The target is a DUF1795 domain-containing protein from Yersiniaceae.

Target sequence: MMDYRIQEATFPFPGEEWVDSSMNIIKHPETHTSLIVTRGKIPLTRTFKEELEFQWQQLAPLVEQLKSEPQQRVRLTQAPTVYAVETISQFIRAENTHYQRQLAIEHPDGKSMLILTYTAMQPFSVEEDQYWQQVKNTLTFTV

Starting binder, a minibinder of 87 residues: GTLREDENSPLSDMLSKLRIFLILYYSSPDEEDREKLAIEFIALILAKYAKKGDEDAIEFAQEIVDNYLSKDVVVNVNGKIYEFKKQ

This is the structural model for those sequences.
Amino acid sequence: MMDYRIQEATFPFPGEEWVDSSMNIIKHPETHTSLIVTRGKIPLTRTFKEELEFQWQQLAPLVEQLKSEPQQRVRLTQAPTVYAVETISQFIRAENTHYQRQLAIEHPDGKSMLILTYTAMQPFSVEEDQYWQQVKNTLTFTV
Amino acid sequence: GTLREDENSPLSDMLSKLRIFLILYYSSPDEEDREKLAIEFIALILAKYAKKGDEDAIEFAQEIVDNYLSKDVVVNVNGKIYEFKKQ
């Protein structure tokens, strides 16, 4: 029986066949910078890379002036064998420019993905850039 | 399981699109924009998947209305009118 841990509490996970589809939504109340964690299965019809490309295609019709840098492979310092890519982008929605960095990770189980999306309403500050680098340097997977 | 075996299933694609919508929705600083985004997302889902006889897209859109909008919604997609009541 595995324990399930959230920010406030720990309780038993309901069973091995249950799937955790939760999101983590972390927002700064003054700057509106956000870190959003999403997780999910990679569809059987697609590889990790194909699913990520599919998701990027879905962003374009919902935003204006989408600009993205090419995906870059990222080495996670504390999990160097894990496949991860980063995309740096910006786009406009409702007259706000969103500055975004997305770290997309193929979970070690090979069947799911973990995506960290870091979004700011202004160009990222030095402190925000340092935080993002710290995420890549310290991220580890729970056992 | 509960998922369709057909990998070309509209439901699988709609769930992948949902993830992108949720990232945008929750990163938005503005409640009015979040509602507009939800309506735009519904319109995209209906335009892509709500062909004659495709109840999954209608049900999926209803779930978006129920979870992310504050009121009843009417959307016009390619001349067809869809009405959803907030539950």

Everything below, structures and outcomes alike, is computed from predicted models of the binding interface; nothing has been measured in a lab.

## Trial 1: Ile23Val

Predicted binding affinity following Ile23Val turns out higher. Residue 23 sits on the binder's first helix, where Ile23 rests against the target's Thr38 and Thr117. The shorter Val23 keeps Thr117 but lets go of Thr38. A slimmer greasy side chain probably suits this spot, though the contacts alone, being fewer, don't show why. Val23 is carried forward.

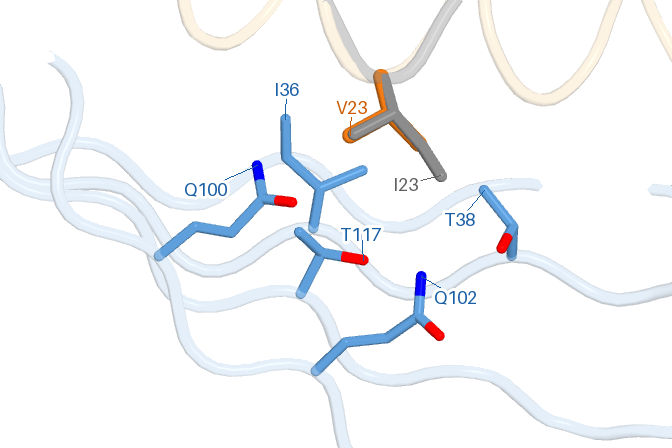
Close-up of Ile23Val, with the old side chain in gray, the new one in orange and target residues including Ile36, Thr38 and Thr117 in blue. Here and below, any dashes link polar atoms that lie close in one sampled model; the discussion ignores those that don't recur across predictions.

## Trial 2: Tyr26Asp and Ser27Arg

Relative to the incumbent, Tyr26Asp with Ser27Arg is predicted to make the interaction with the target much weaker. Both residues lie near the end of the first helix. Tyr26 lies against the target's Met23 and Ile25, and its backbone hydrogen-bonds to Lys27; Ser27 touches Thr119. With both swaps in place, the model no longer settles on a trustworthy arrangement, so the new contacts can't be read. One likely factor is that Asp26 gives up a large aromatic surface beside two hydrophobic target residues. The pair can't be untangled here, and the incumbent stays.

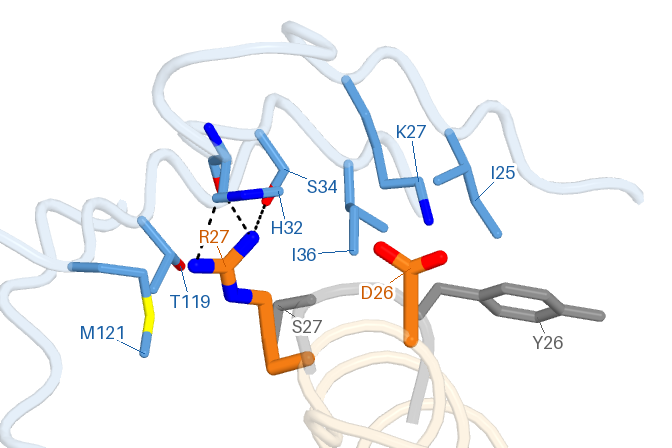
Close-up of Tyr26Asp and Ser27Arg, near the target's Ile25, Lys27 and Thr119.

## Trial 3: Ser12Gln and Ile20Val

Once the Ser12Gln and Ile20Val variant is adopted, the binder is predicted to bind the target more tightly. Both positions are on the first helix. Ser12 only grazes the target's Pro43, and Gln12 finds no lasting partner either. Val20 keeps all three of Ile20's neighbors: Gln55, Gln58 and Leu59. Elsewhere, the binder's Asn8 gains a hydrogen bond to Thr45, while Arg19 loses Thr38 and Tyr26 loses Met23. Val20 may simply fill its place with less bulk, but neither swap was tested alone. Both join the incumbent.

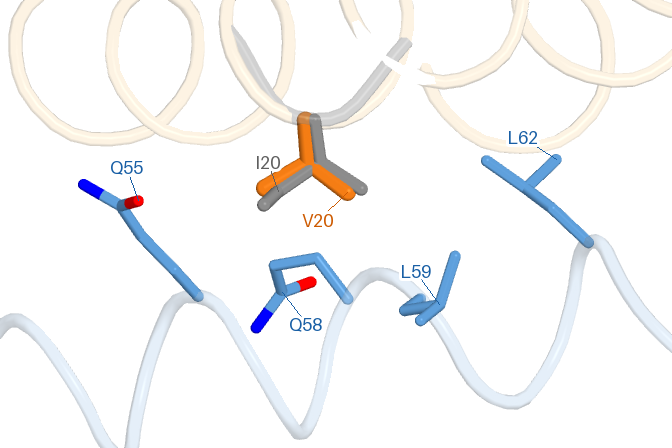
Close-up of Ile20Val, beside the target's Gln55, Gln58 and Leu59.

## Trial 4: Ser27Thr and Glu32Lys

The interaction made by the Ser27Thr and Glu32Lys variant is predicted to keep the strength of the incumbent. Thr27 holds the same contact with the target's Thr119 that Ser27 had. Residue 32, on the second helix, has no steady target contact as either Glu or Lys. With the local contacts intact, a level result is unsurprising. Neither swap is kept.

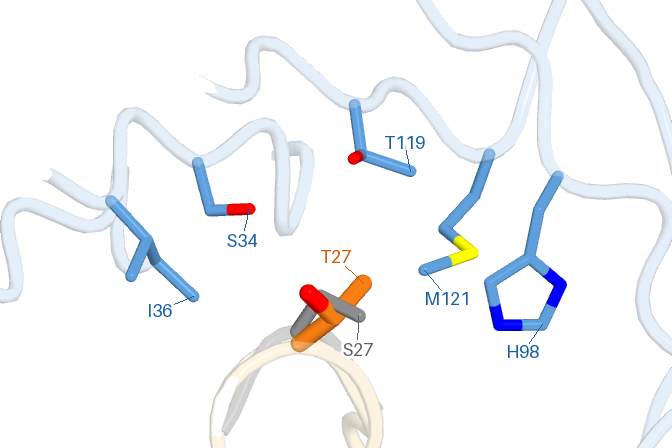
Close-up of Ser27Thr, with target residues including Ile36, His98 and Thr119.

## Trial 5: Ser27Gln and Leu44Gln

If Ser27Gln and Leu44Gln are made, binding to the target is predicted to be poorer. Gln27 reaches further than Ser27, adding contact with the target's His98 and a hydrogen bond to Thr119. On the second helix, Gln44 still lies against Pro61 and Leu62, as Leu44 did. Those local gains come with losses elsewhere: Asn8 drops its hydrogen bond to Thr45, and Pro29 leaves Met121. A polar side chain at 44 is probably a poorer match for the hydrophobic Pro61 and Leu62, but the blame can't be divided between the swaps. The incumbent stands.

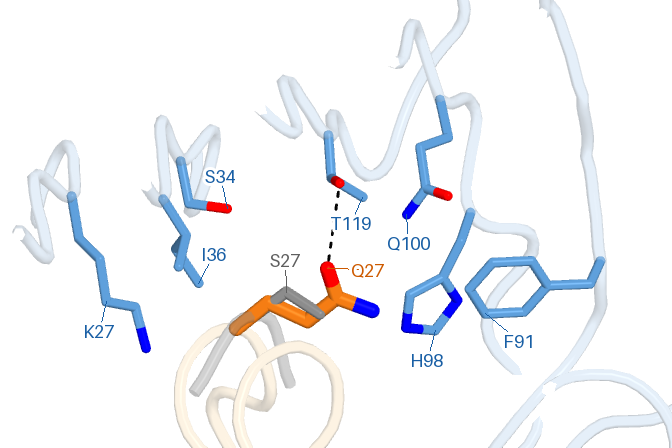
Close-up of Ser27Gln, near the target's His98 and Thr119.

## Trial 6: Pro10Leu and Ala50Tyr

Predicted binding affinity following Pro10Leu and Ala50Tyr turns out unchanged. Pro10 is on the first helix and Ala50 on the second, and neither has a steady target contact before or after. The hydrogen bond from Asn8 to the target's Thr45 disappears, yet the prediction doesn't move. Added hydrophobic or aromatic bulk probably counts for little where it doesn't meet the target. The incumbent is retained.

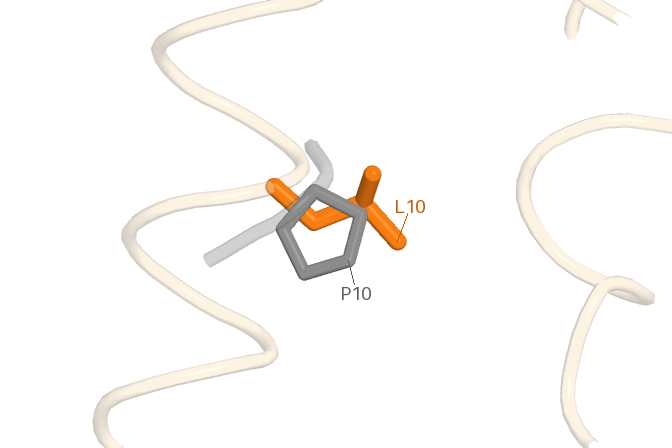
Close-up of Pro10Leu, with no target residue close enough to be drawn.

## Trial 7: Pro29Glu

Relative to the incumbent, Pro29Glu is predicted to make the interaction with the target neither stronger nor weaker. Residue 29 is in the loop between the helices. Pro29 leans on the target's His32 and Met121; Glu29 stays with His32, adds a hydrogen bond to it, and gives up Met121. It looks like an even trade, a polar contact gained for a hydrophobic one lost. Pro29 remains in the incumbent.

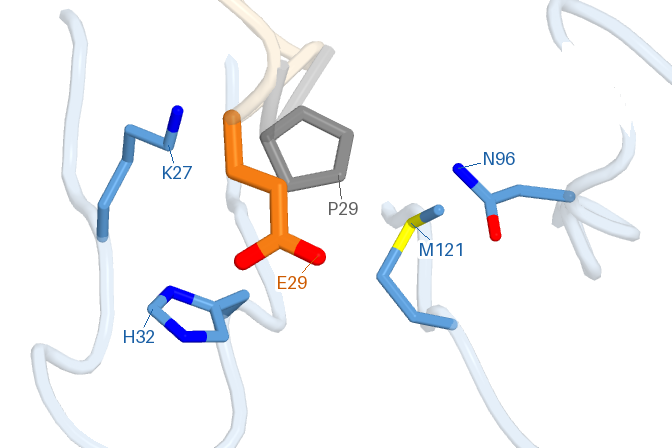
Close-up of Pro29Glu, near the target's His32 and Met121.

## Trial 8: Asn8Thr and Ser27Phe

Once the Asn8Thr and Ser27Phe variant is adopted, the binder is predicted to bind the target much more loosely. In the incumbent, Asn8, in the loop before the first helix, touches the target's Thr45 and hydrogen-bonds to it, while Ser27 sits on Thr119. The model offers no reliable placement for the new pair, so their contacts stay unknown. Phe27 is far larger than Ser27 and may not fit in the same space, but Asn8Thr could share the cost. Both swaps are dropped.

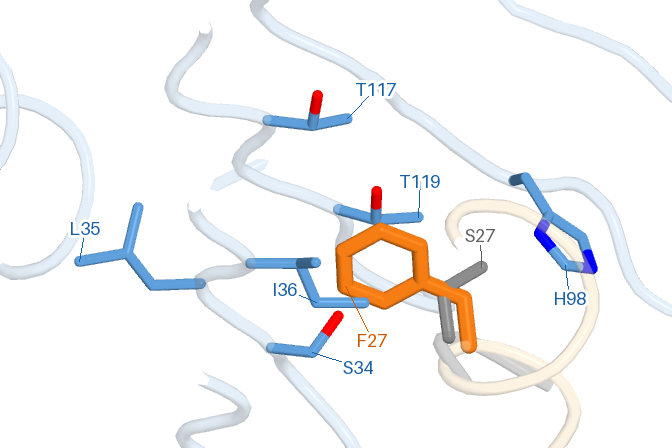
Close-up of Ser27Phe, laid onto the earlier design's pose, with target residues including Ile36, His98 and Thr119.

## Trial 9: Ser27Thr

The interaction made by the Ser27Thr variant is predicted to lose strength against the incumbent. This is the swap from Trial 4 without Glu32Lys. Here Thr27 replaces Ser27's contact with the target's Thr119 by a scatter of light touches on Lys27, Ser34, Ile36, His98, Thr119 and Met121. The contacts don't explain why Thr27 costs something alone but nothing beside Lys32, so the penalty deserves caution. Ser27 stays.

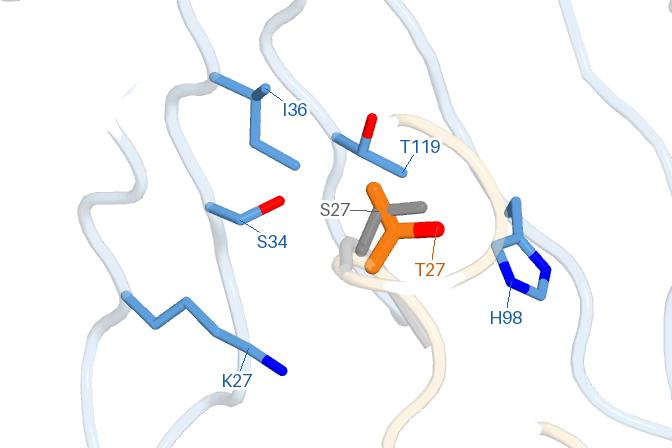
Close-up of Ser27Thr, with the target's Lys27, Ser34, Ile36, His98 and Thr119.

## Trial 10: Ser28Asp and Asp33Val

If Ser28Asp and Asp33Val are made, binding to the target is predicted to be poorer. Ser28, in the loop, uses its backbone to hydrogen-bond to the target's Lys27; Asp28 instead hydrogen-bonds to His98. Asp33, at the start of the second helix, forms a salt bridge with Arg93 and touches Ala94. Val33 retains only Ala94. Losing a negative charge opposite Arg93 is a plausible reason, though Ser28Asp may contribute. The incumbent is unchanged.

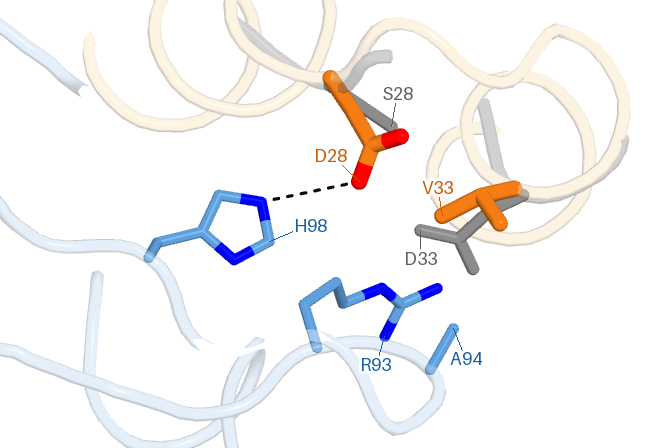
Close-up of Ser28Asp and Asp33Val, near the target's Arg93, Ala94 and His98.

## Trial 11: Leu24Ile and Glu40Gly

Predicted binding affinity following Leu24Ile and Glu40Gly turns out much lower. On the first helix, Leu24 nestles among the target's Leu62, Val63 and Phe91; Ile24 keeps Leu62, picks up Leu59, and loses the other two. On the second helix, Glu40 has a salt bridge with Arg93, whereas Gly40 has no side chain to reach the target. The lost charge pairing probably hurts, but the reshaped hydrophobic contact may too. Leu24 and Glu40 both stay.

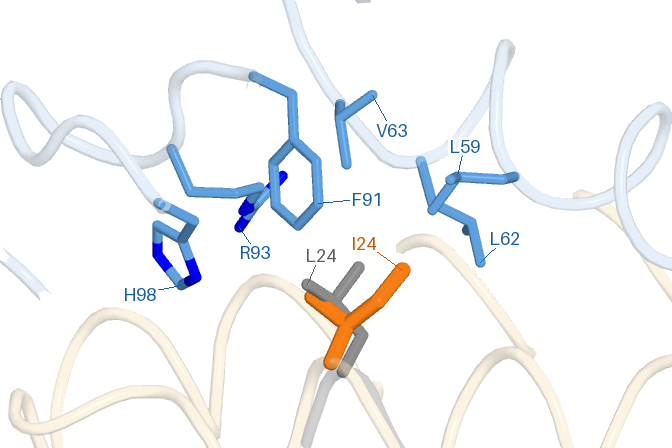
Close-up of Leu24Ile, with target residues including Leu59, Leu62, Val63 and Phe91.

## Trial 12: Thr2Leu and Leu22Ala

Relative to the incumbent, Thr2Leu with Leu22Ala is predicted to make the interaction with the target neither stronger nor weaker. Residue 2, near the start of the chain, has no steady target contact in either form. On the first helix, Ala22 still touches the target's Met23, as Leu22 did, and the binder's Tyr26 comes back onto Met23 as well. That added contact may offset the smaller side chain at 22. The incumbent keeps its original residues.

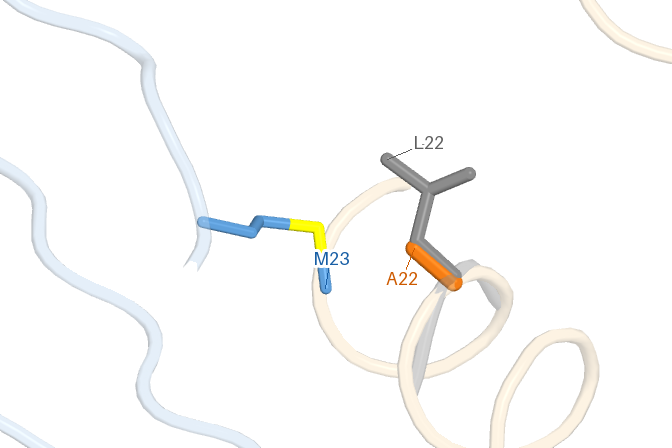
Close-up of Leu22Ala, beside the target's Met23.

## Trial 13: Leu37Lys

Once the Leu37Lys variant is adopted, the binder is predicted to bind the target much more loosely. Leu37, on the second helix, lies across the target's Leu62 and Arg93. Lys37 stays by Arg93 and hydrogen-bonds to His98, but abandons Leu62. Further off, Asn8 loses its hydrogen bond to Thr45, and Asp13 loses both its salt bridge with Arg46 and its contact with Phe54. Bringing a positive charge up to Arg93 while giving up a hydrophobic contact likely accounts for much of this. Leu37 stays.

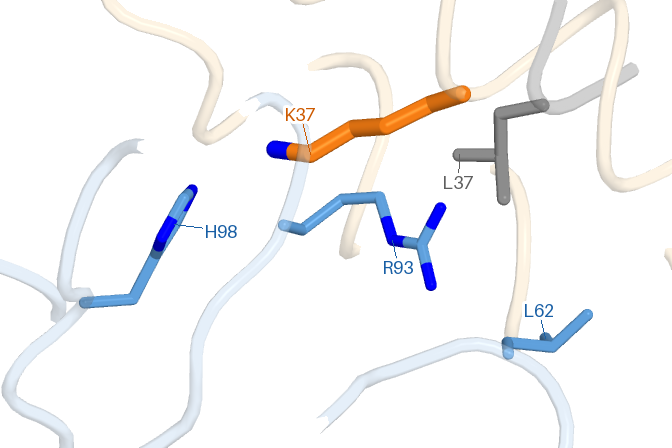
Close-up of Leu37Lys, near the target's Leu62, Arg93 and His98.

## Trial 14: Asp33Tyr

The interaction made by the Asp33Tyr variant is predicted to lose much strength against the incumbent. Tyr33 still touches both the target's Arg93 and Ala94, so what goes missing is Asp33's salt bridge with Arg93. With this swap made alone, the result suggests that contact without the negative charge isn't enough here. Asp33 stays in the incumbent.

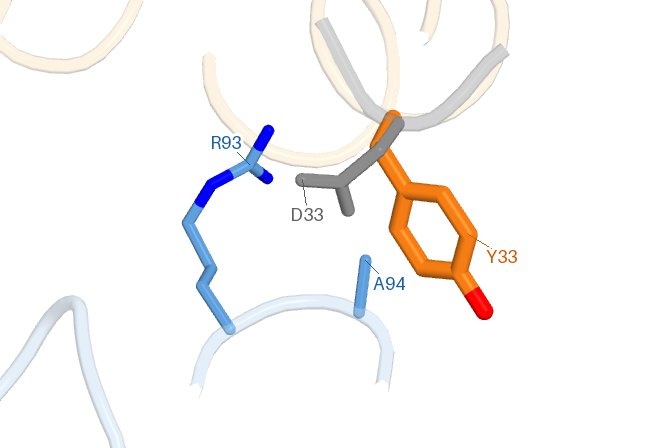
Close-up of Asp33Tyr, beside the target's Arg93 and Ala94.

## Trial 15: Tyr26Met and Leu44Ser

If Tyr26Met and Leu44Ser are made, binding to the target is predicted to be much poorer. Met26 looks sound on paper: it touches the target's Met23 and Ile25 and keeps the backbone hydrogen bond to Lys27. Ser44, by contrast, loses Leu44's hold on Pro61 and Leu62. Asn8 also drops its bond to Thr45, and Lys17 leaves Phe54. The small, polar Ser44 is the likelier culprit, though losing Tyr26's aromatic ring could matter as well. Neither swap is kept.

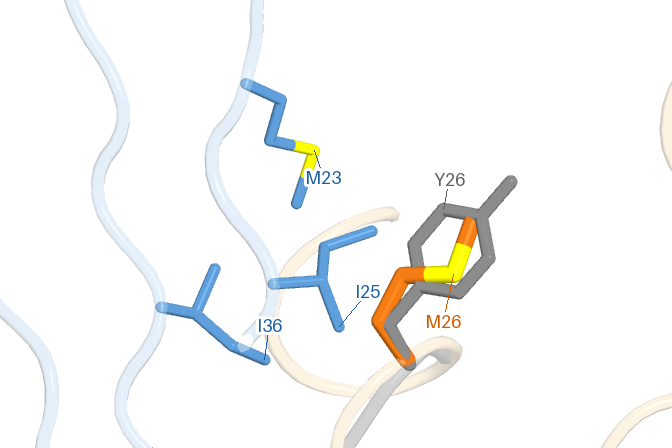
Close-up of Tyr26Met, with the target's Met23, Ile25 and Ile36.

## Trial 16: Glu5Asp and Lys17Ala

Predicted binding affinity following Glu5Asp and Lys17Ala turns out higher. Residue 5, in the opening loop, has no steady target contact as Glu or Asp. On the first helix, Lys17 lies along the target's Phe54 and Gln58, while Ala17 keeps only Gln58. Asn8's hydrogen bond to Thr45 goes too. Fewer contacts with a better prediction is a puzzle the contacts don't solve; perhaps a long, charged side chain was a poor match beside aromatic Phe54. Both swaps enter the incumbent.

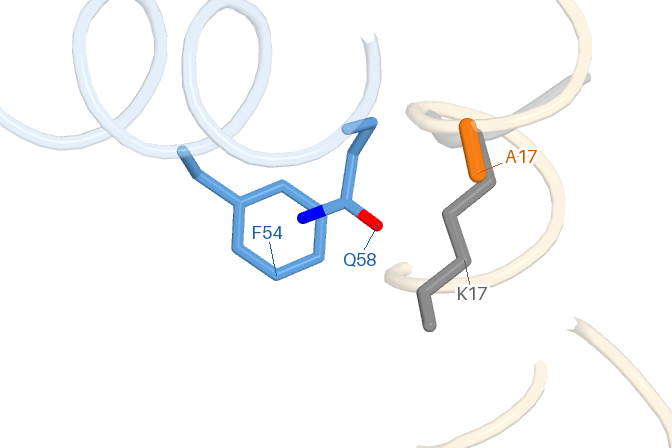
Close-up of Lys17Ala, beside the target's Phe54 and Gln58.

## Trial 17: Val20Tyr

Relative to the incumbent, Val20Tyr is predicted to make the interaction with the target weaker. Val20 sits among the target's Gln55, Gln58 and Leu59; Tyr20 holds on to Leu59, swaps the two glutamines for Trp56, and leaves Arg19 free to touch Gly40 and form a salt bridge with Glu51. Even with those gains the prediction falls, which suggests that position 20 has little room for a bulky ring. Val20 stays.

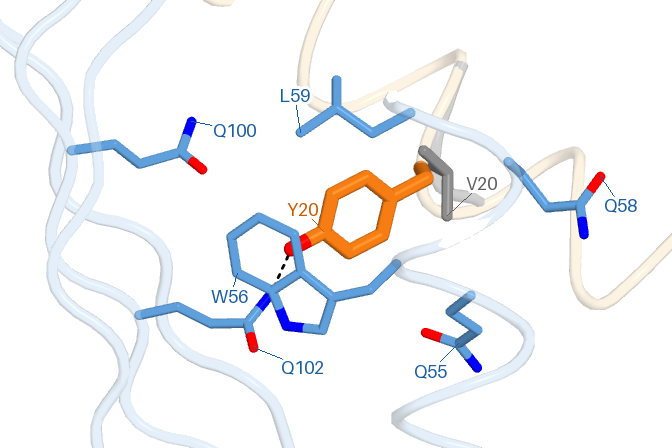
Close-up of Val20Tyr, with target residues including Gln55, Trp56, Gln58 and Leu59.

## Trial 18: Leu22Phe and Tyr49Val

Once the Leu22Phe and Tyr49Val variant is adopted, the binder is predicted to bind the target much more loosely. Phe22 still meets the target's Met23, and Tyr26 joins it there. Tyr49, on the second helix, only brushes Phe54, and Val49 doesn't reach the target steadily. Val23 also loses Ile36. These modest changes don't account for so large a drop, and the two swaps remain tangled. The incumbent holds.

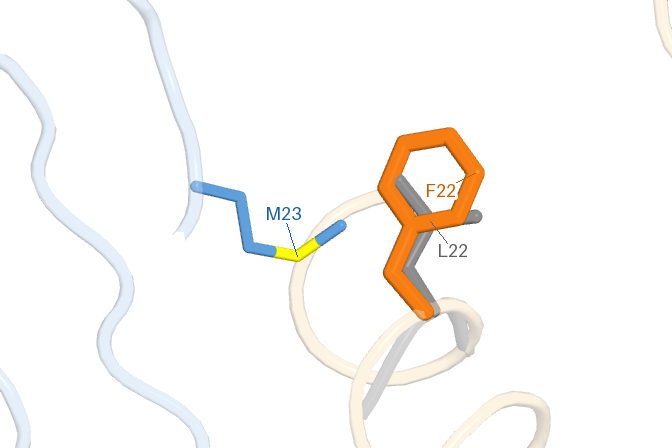
Close-up of Leu22Phe, beside the target's Met23.

## Trial 19: Asp30Ser and Glu35Gln

The interaction made by the Asp30Ser and Glu35Gln variant is predicted to keep the strength of the incumbent. Asp30, in the loop between the helices, just skims the target's Ala94 and Asn96, and Ser30 loses even that. Residue 35, on the second helix, has no steady target contact in either form. Removing negative charge probably matters little where it has no firm partner. The incumbent is left as it was.

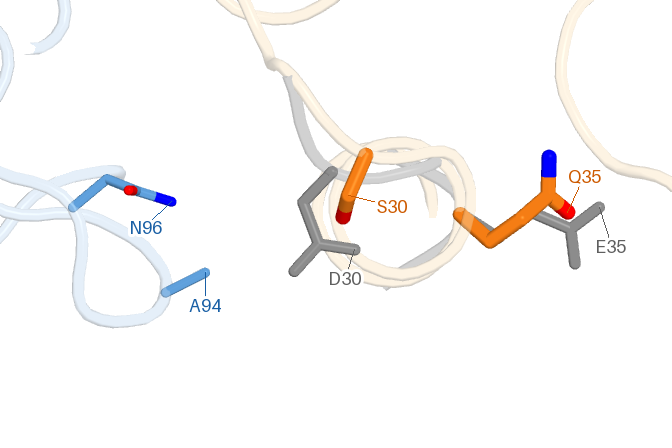
Close-up of Asp30Ser and Glu35Gln, near the target's Ala94 and Asn96.

## The final design

The overall best is the incumbent set in Trial 16. It carries Glu5Asp, Ser12Gln, Lys17Ala, Ile20Val and Ile23Val, and is predicted to bind far better than the starting design, with a confidently modelled interface.

Final binder: GTLRDDENSPLQDMLSALRVFLVLYYSSPDEEDREKLAIEFIALILAKYAKKGDEDAIEFAQEIVDNYLSKDVVVNVNGKIYEFKKQ

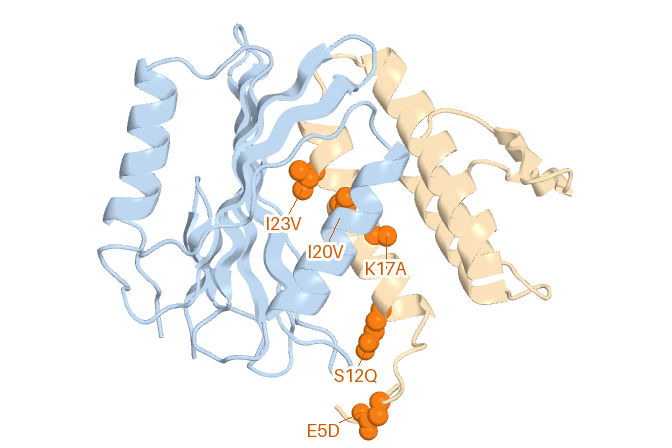
The whole final complex, with the target in pale blue, the binder in pale orange, and the side chains that differ from the start as orange spheres.

## What this target wants from a binder

The predictions favor two helices that combine hydrophobic contact with well-placed negative charge. The clearest lesson concerns the target's Arg93. Keep Asp33 facing it: Tyr33 alone is costly despite keeping the contact, and Val33 loses in a pair. Glu40 makes a second salt bridge there and looks worth keeping, though its removal was tested only alongside Leu24Ile.

Around the target's Leu62, favor hydrophobic side chains. Leu37 has the firmest support, since Lys37 alone does great harm. Leu44 and Leu24 look valuable too, but every swap at those positions came with another.

Along the first helix, modest size pays. Val23 improves on Ile23 by itself, and Val20 is preferred to Tyr20. Ala17 and Gln12 belong to improving pairs, so their own shares are unknown. At 22, Ala is tolerated, while Phe appears only in a losing pair.

Near the helix's end, keep Tyr26 beside the target's Ile25, and keep Ser27 small. Larger replacements at 27 all sit in losing pairs, and even Thr27 gives mixed results. In the loop, position 29 is forgiving: Pro and Glu serve about equally.

Above all, avoid placing positive charge near Arg93, trading away its acidic partners, or putting polar groups against Leu62. And don't simply count contacts: some of the improvements here come with fewer of them.